Mutating an antibody Fv against a putative quinol monooxygenase

The binder covers a mostly helical surface of a putative quinol monooxygenase from Rhodobacterales, where glutamates and arginines lie among hydrophobic side chains and short stretches of loop. All structures and binding effects here are computed, not measured.

Target: MADPTVRIEGRLICRDRAQADRIAEFLVEHVRLTRAESACLSFEVTRDPADALVFVVSETFVDAAGFAAHKARMVGTVWAEISEGATRDYVVTGLAPADG

Starting Fv: VH: QVQLVQSGAEVKKPGSSVKVSCKASGGTFRFDTISWVRQAPGQGLEWMGRILPILDSANYAQKFQGRVTITADKSTSTAYMELSSLRSEDTAVYYCARDSHTYDYEDRGLTYWGQGTLVTVSS VL: DIQMTQSPSSVSASVGDRVTITCRASQGIDIYLAWYQQTPGKAPKLLIYAASYLRSGVPSRFSGSGSGTDFTLTISSLQPEDFATYYCQQNDKRIYTFGPGTKVDIK

Folding the sequences together gives this model.
């Protein structure tokens, strides 16, 4: 049976130091809220000690529907406002191709 | 357990300014949006603007643009609303209200309200 | 800014009556509509958020429905404590707007 798990690995790259500092302040809440989602298996976001603008991201969700629910929850939140304009350099595995 | 306590009633002359404070206790002040809402005697509710303290980002209803300034002091968990060039029609009860956007976009609403501050503008 | 209207502006009703209040937005706001109750001399109280979800502690006789531009608050069996003014409010983006209010009076 195919593993339905969706995995996200990558870097969240902030526009400037002020944005990175605000994200760092909110991270405790962001991690808590994400880990409370029933579909979230793991969620780690750590500021890169070598680059204060970068957060290293590692996430796992039970399936594609769970990952989609996570993304939908983010829309219009404080997290969305704080992270606006940051670059998400992510590799996502475990999603079915959208079209074949 | 979230409480919003506002400064006391004020009597002001036309042309002056008023600054109302709203001290928050409990919870996550810097991550919560604080709105200001007023109500003139016998009238409906009128949303004036909001601030998100962590961003120091304020947005105002078009009617109040240019006359209202909303600020926040994260160190004291206090929001402020300043209304300038006061007129008699600005006589109203001014409320602060808290909206906890940190949880979910679907949990939107002004969930906690201050007790209100009567501002009377008279000559 | 998004304009909000409410209908009716007032209604006279008796205990036990079913009361329906409608609210309309000048443009689509998805489900981002809240309902508030206000008794004289007090701050408003949030009843319903996201068009249809009851805030904890709100009696089940209150219900909300709608999406897009048209929304409804229903009180299935009016109680003495429900005589108040009811406001809808859109909160779709960063600028919110209240409706003009609907006063529910004892008949």

H: and L: mark the binder's heavy and light chains, and residues without a prefix belong to the target. Numbering is sequential along each chain.

Trial 1 combines H:Phe31→Val, H:Thr102→Ile and L:Arg94→Lys, and ranks worse than the start. Originally H:Phe31 in CDR-H1 rests against Phe26 and Glu29, H:Thr102 grazes Val78, and L:Arg94 in CDR-L3 forms a salt bridge with Glu84. The variant cannot be placed reliably, but valine offers less packing surface and lysine less reach.

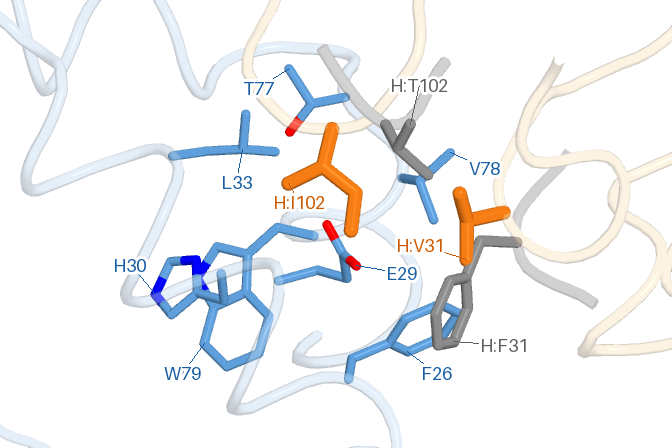
H:Thr102→Ile and H:Phe31→Val near Phe26, Glu29 and Val78, with old side chains gray, new ones orange and target residues blue. The close-ups each come from a single predicted structure, whose polar contacts are dashed; only those that persist from model to model count as bonds in the text.

Trial 2, with H:Leu52→Tyr, H:Asp104→Glu and H:Tyr105→Arg, is predicted to weaken binding. H:Leu52 in CDR-H2 lies against Glu81, while H:Tyr105 in CDR-H3 covers Ala72, Arg73 and Val75. The new contacts are uncertain, though an arginine beside Arg73 could be repelled.

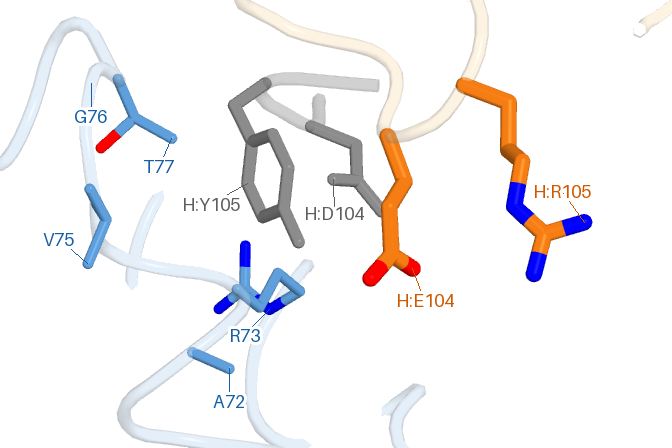
H:Tyr105→Arg and H:Asp104→Glu, overlaid on the earlier pose near Ala72, Arg73 and Val75.

Trial 3 pairs H:Phe31→Tyr with H:Leu55→Ile, and predicted affinity is lower. One adds a hydroxyl to the ring beside Phe26, and the other reshapes a side chain touching Arg22, Glu81 and Ile82. Without a dependable model, their effects cannot be separated.

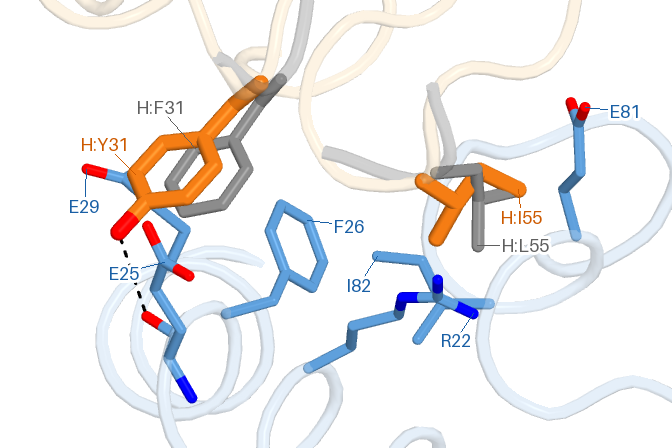
H:Phe31→Tyr and H:Leu55→Ile beside Arg22, Phe26 and Ile82.

Trial 4 makes H:Ala58→Thr, H:Asp104→Asn and L:Lys93→Gly, and ranks about the same. The asparagine settles against Arg73, which the aspartate only brushes, and the other two positions make no lasting contact. H:Ser57 gains a hydrogen bond to Glu81, yet the start remains the best design so far.

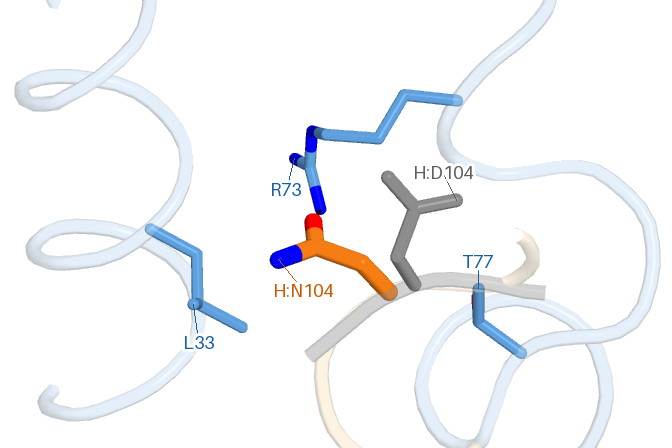
H:Asp104→Asn with Leu33, Arg73 and Thr77.

Trial 5 brings H:Phe31→Met, H:Arg50→Phe and H:Leu55→Pro, for a predicted loss. No clear binding mode emerges. Phenylalanine cannot reproduce the salt bridge from H:Arg50 to Glu81, methionine gives up the ring beside Phe26, and proline may distort CDR-H2.

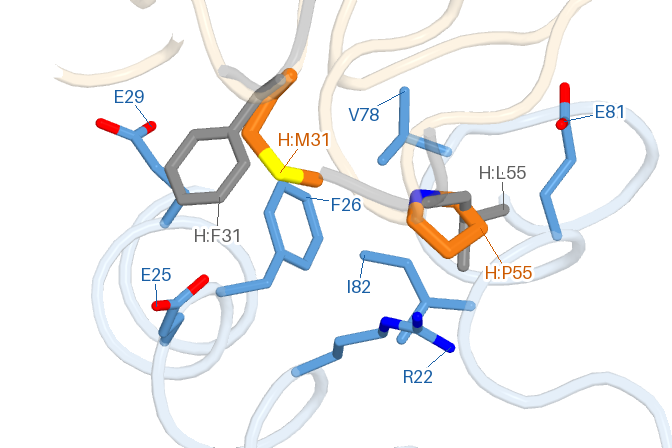
H:Phe31→Met and H:Leu55→Pro, overlaid on the earlier pose near Arg22, Phe26 and Ile82.

Trial 6, with H:Asp32→Tyr and H:His101→Glu, is predicted to strengthen binding. The binder shifts, and H:Tyr32 hydrogen-bonds to Glu29, where the aspartate has no stable contact. H:Glu101 keeps the histidine's packing against Val78, adds Thr77 and hydrogen-bonds to the Val78 backbone, presumably accepting from its amide. H:Ser57 also bonds to Glu81. Either mutation could account for the gain, and both carry forward.

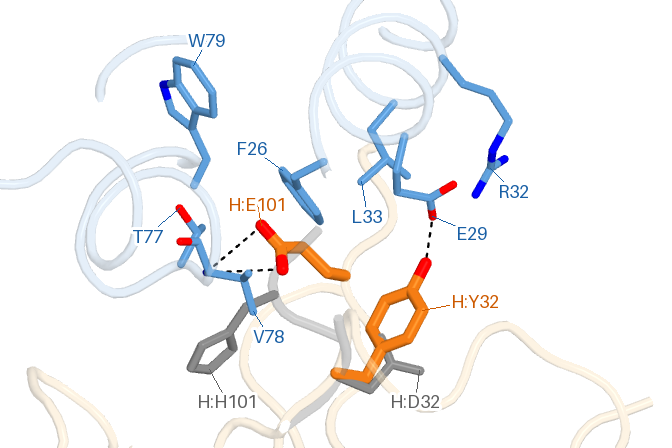
H:His101→Glu and H:Asp32→Tyr near Glu29, Thr77 and Val78, with the old binder overlaid on the new pose.

Trial 7 introduces H:Phe31→Met, H:Ile54→Trp and H:Glu101→Trp, and ranks far worse than the best design so far. Its placement is unresolved. Tryptophan may crowd the spot where H:Ile54 meets Glu25 and Ile82, and it lacks the carboxylate that H:Glu101 offers the Val78 backbone.

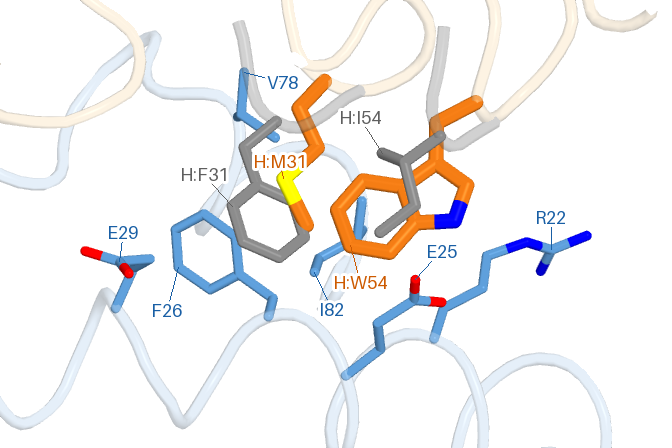
H:Ile54→Trp and H:Phe31→Met among Glu25, Phe26 and Ile82.

Trial 8 applies H:Tyr32→Phe, H:Asp107→Thr and L:Arg94→Tyr, which together are predicted to diminish binding. Lacking the hydroxyl, H:Phe32 loses the bond to Glu29. L:Tyr94 still touches Glu81 and hydrogen-bonds to Glu84, but forfeits the arginine's salt bridges to both. These losses are plausible causes, since neither H:Asp107 nor its replacement engages the target.

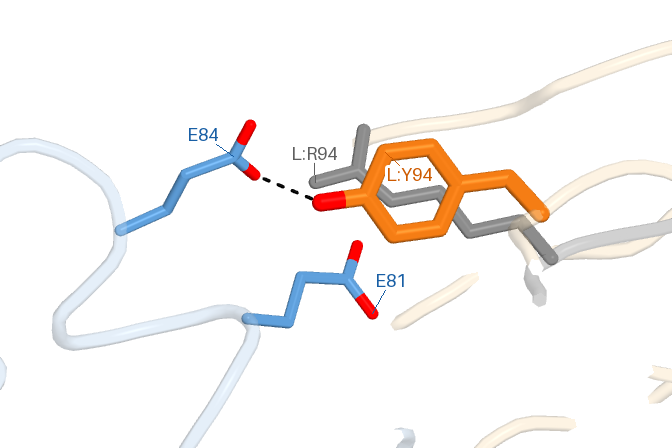
L:Arg94→Tyr beside Glu81 and Glu84.

Trial 9 pairs H:Leu55→Ile with H:Thr102→Ser, and predicted affinity is higher, so both are kept. H:Ile55 meets Arg22, Glu81 and Ile82 as leucine does, while the smaller H:Ser102 mostly withdraws from Leu33. Its neighbour H:Tyr103 gains hydrogen bonds to His30 and, through its own backbone, to Arg73, although H:Ile54 leaves Ile82. Serine may let CDR-H3 settle differently. Isoleucine's presence here also suggests that H:Tyr31 is the liability in trial 3.

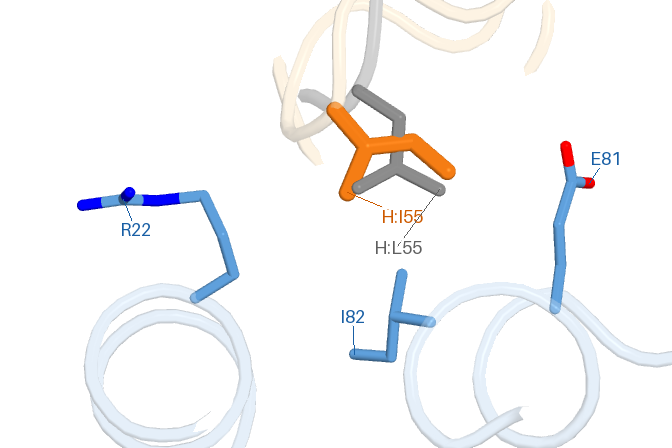
H:Leu55→Ile with Arg22, Glu81 and Ile82.

Trial 10, with H:Ile55→Tyr and H:Glu101→Asp, gives a large predicted loss. The model is too uncertain to show new contacts. Tyrosine may be too bulky between Arg22 and Ile82, and aspartate, despite keeping the charge, may fall short of the Val78 backbone.

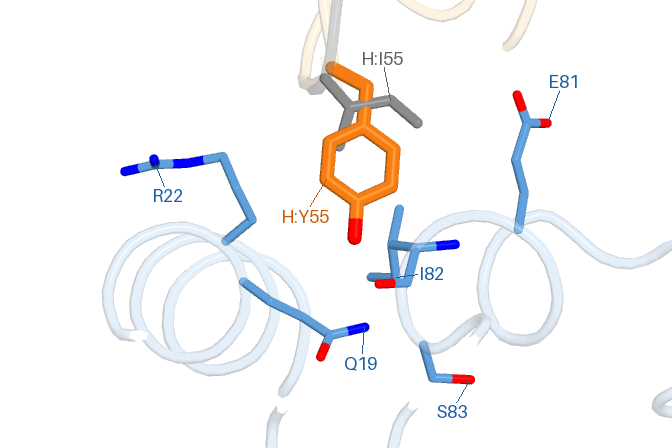
H:Ile55→Tyr, overlaid on the earlier pose near Arg22, Glu81 and Ile82.

Trial 11 makes H:Arg50→Asn and L:Arg94→Met, and predicted affinity is much lower. Both arginines pair with Glu81, and L:Arg94 also with Glu84. Neutral replacements probably leave this acidic patch without countercharge, though no trustworthy structure shows it.

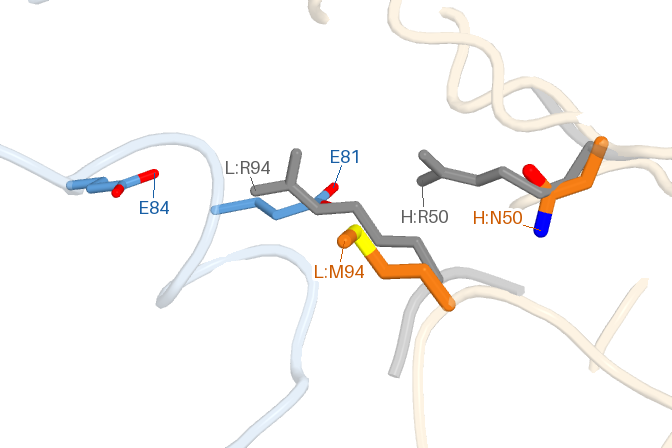
L:Arg94→Met and H:Arg50→Asn near Glu81 and Glu84.

Trial 12 combines H:Arg50→Gly, H:Leu52→Ala and H:Ser102→Thr, and ranks far worse. The complex is poorly defined. Glycine cannot bridge to Glu81, and alanine likely leaves a gap where H:Leu52 covers Val78 and Glu81. The threonine undoes part of trial 9.

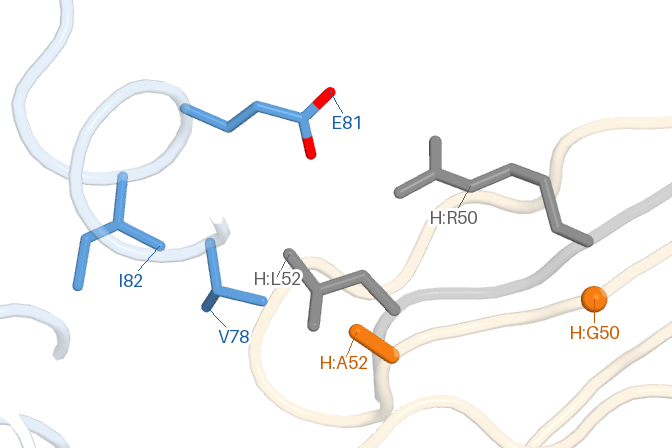
H:Leu52→Ala and H:Arg50→Gly beside Val78, Glu81 and Ile82.

Trial 13, with H:Tyr32→His, H:Arg50→Trp and H:Tyr105→Asp, is predicted to weaken binding sharply. By now H:Tyr105 only skims Arg73, so disrupting the bonds from H:Tyr32 to Glu29 and H:Arg50 to Glu81 seems the likelier cause. The variant's own contacts are unknown.

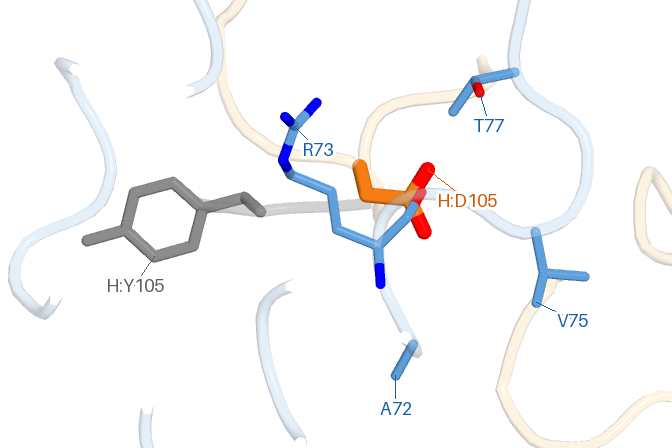
H:Tyr105→Asp with Ala72, Arg73 and Val75.

Trial 14 brings H:Tyr32→Phe, H:Arg50→Gln and L:Tyr32→Pro, for a large predicted loss. It removes the hydroxyl facing Glu29 and a charge facing Glu81, and puts proline in CDR-L1 where tyrosine lightly contacts Ala72. Any of these could contribute, and the binder finds no convincing position.

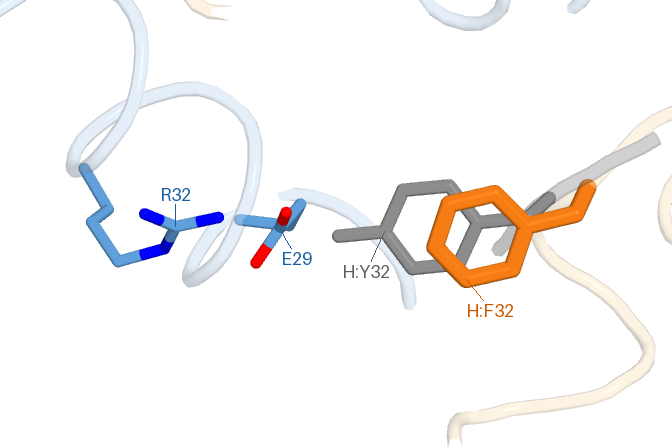
H:Tyr32→Phe near Glu29 and Arg32.

Trial 15 applies H:Thr28→Ile, H:Ser100→Asp and L:Asn91→Pro, and ranks better, becoming the best design so far. None of these positions holds a target contact before or after. H:Tyr103 trades His30 and Thr34 for Ala36. The contacts do not explain the gain, which might come from loop shape.

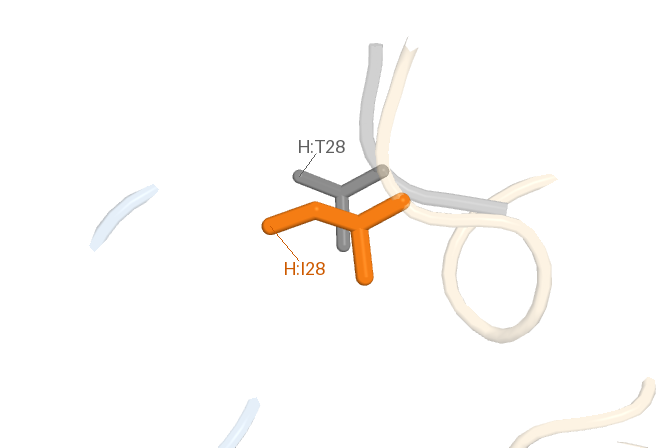
H:Thr28→Ile, with no target residue close enough to draw.

Trial 16 introduces H:Leu52→His, H:Arg108→Pro and L:Arg94→Thr, and predicted affinity is far lower. Before mutation, H:Leu52 covers Val78 and Glu81, H:Arg108 hydrogen-bonds to the Val75 backbone, and L:Arg94 bridges Glu81 and Glu84. The new geometry is unclear, but each replacement looks poorly equipped for its role.

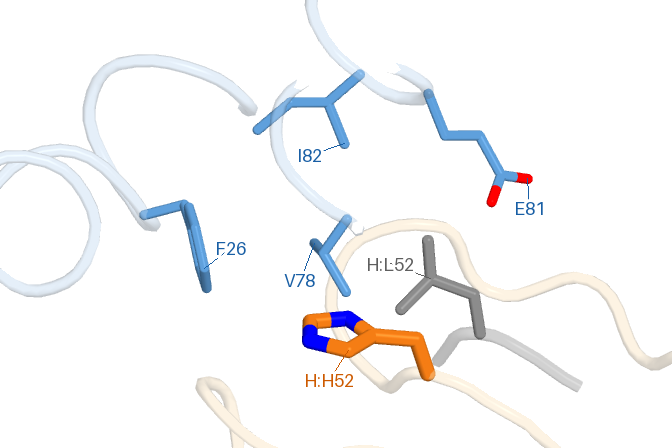
H:Leu52→His among Val78, Glu81 and Ile82.

Trial 17, with H:Tyr103→Glu, H:Asp104→Asn and L:Tyr32→Phe, is predicted to boost binding, and all three carry forward. H:Glu103 keeps the contact with Ala36 and adds Glu37, a pairing that charge does not explain. L:Phe32 sits against Val75, which the tyrosine only grazes, a plausible hydrophobic benefit. H:Asn104, like the aspartate it replaces, has no persistent contact. No mutation can be credited alone.

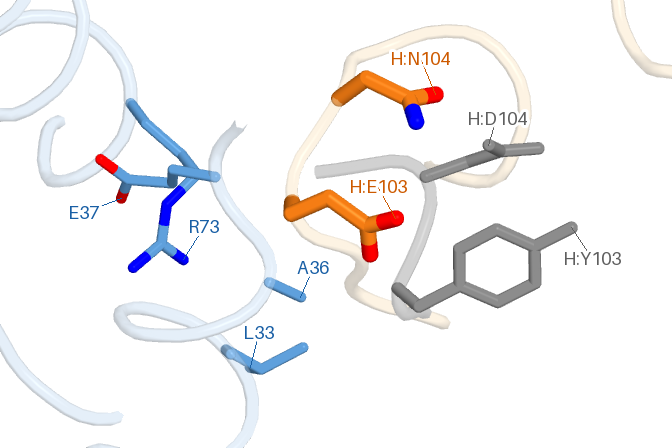
H:Tyr103→Glu and H:Asp104→Asn near Ala36, Glu37 and Arg73, with the old binder overlaid on the new pose.

Trial 18 makes H:Arg50→Leu, H:Ser57→Val and H:Glu101→Leu, and ranks far worse. No reliable complex results. Nonpolar side chains cannot supply the salt bridge and hydrogen bond to Glu81, or the bond to the Val78 backbone, which probably explains the loss.

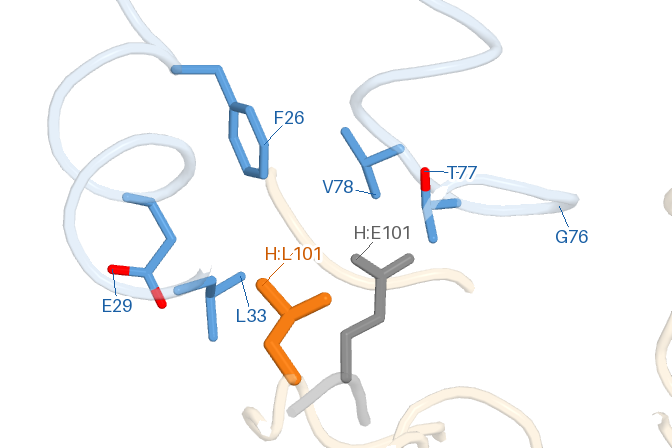
H:Glu101→Leu beside Gly76, Thr77 and Val78.

The best design overall comes from trial 17 and includes the mutations from trials 6, 9 and 15. It ranks far better than the start, and its interface is modelled with confidence.

Final Fv: VH: QVQLVQSGAEVKKPGSSVKVSCKASGGIFRFYTISWVRQAPGQGLEWMGRILPIIDSANYAQKFQGRVTITADKSTSTAYMELSSLRSEDTAVYYCARDDESENYEDRGLTYWGQGTLVTVSS VL: DIQMTQSPSSVSASVGDRVTITCRASQGIDIFLAWYQQTPGKAPKLLIYAASYLRSGVPSRFSGSGSGTDFTLTISSLQPEDFATYYCQQPDKRIYTFGPGTKVDIK

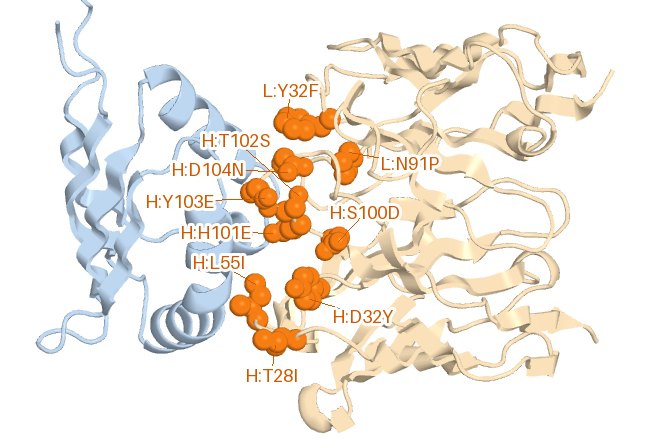
The final complex, with the target pale blue, the binder pale orange and side chains that differ from the start as orange spheres.

The predictions favor positive charge from H:Arg50 and L:Arg94 at the Glu81 and Glu84 patch, supported by the H:Ser57 hydroxyl. They favor H:Phe31 against the helix around Phe26, and medium-sized aliphatic side chains (H:Leu52, H:Ile54, H:Ile55) across Arg22, Phe26, Val78 and Ile82. H:Glu101 provides an acceptor long enough to reach the Val78 backbone, and L:Phe32 a nonpolar ring for Val75. H:Tyr32 also appears preferred, although its bond to Glu29 is not among the final contacts.

The predictions disfavor neutralizing those two arginines, replacing H:Phe31 or H:Glu101, and putting aromatic or very small residues at the CDR-H2 packing positions. Because every trial changes several residues, these preferences are inferred from recurring patterns.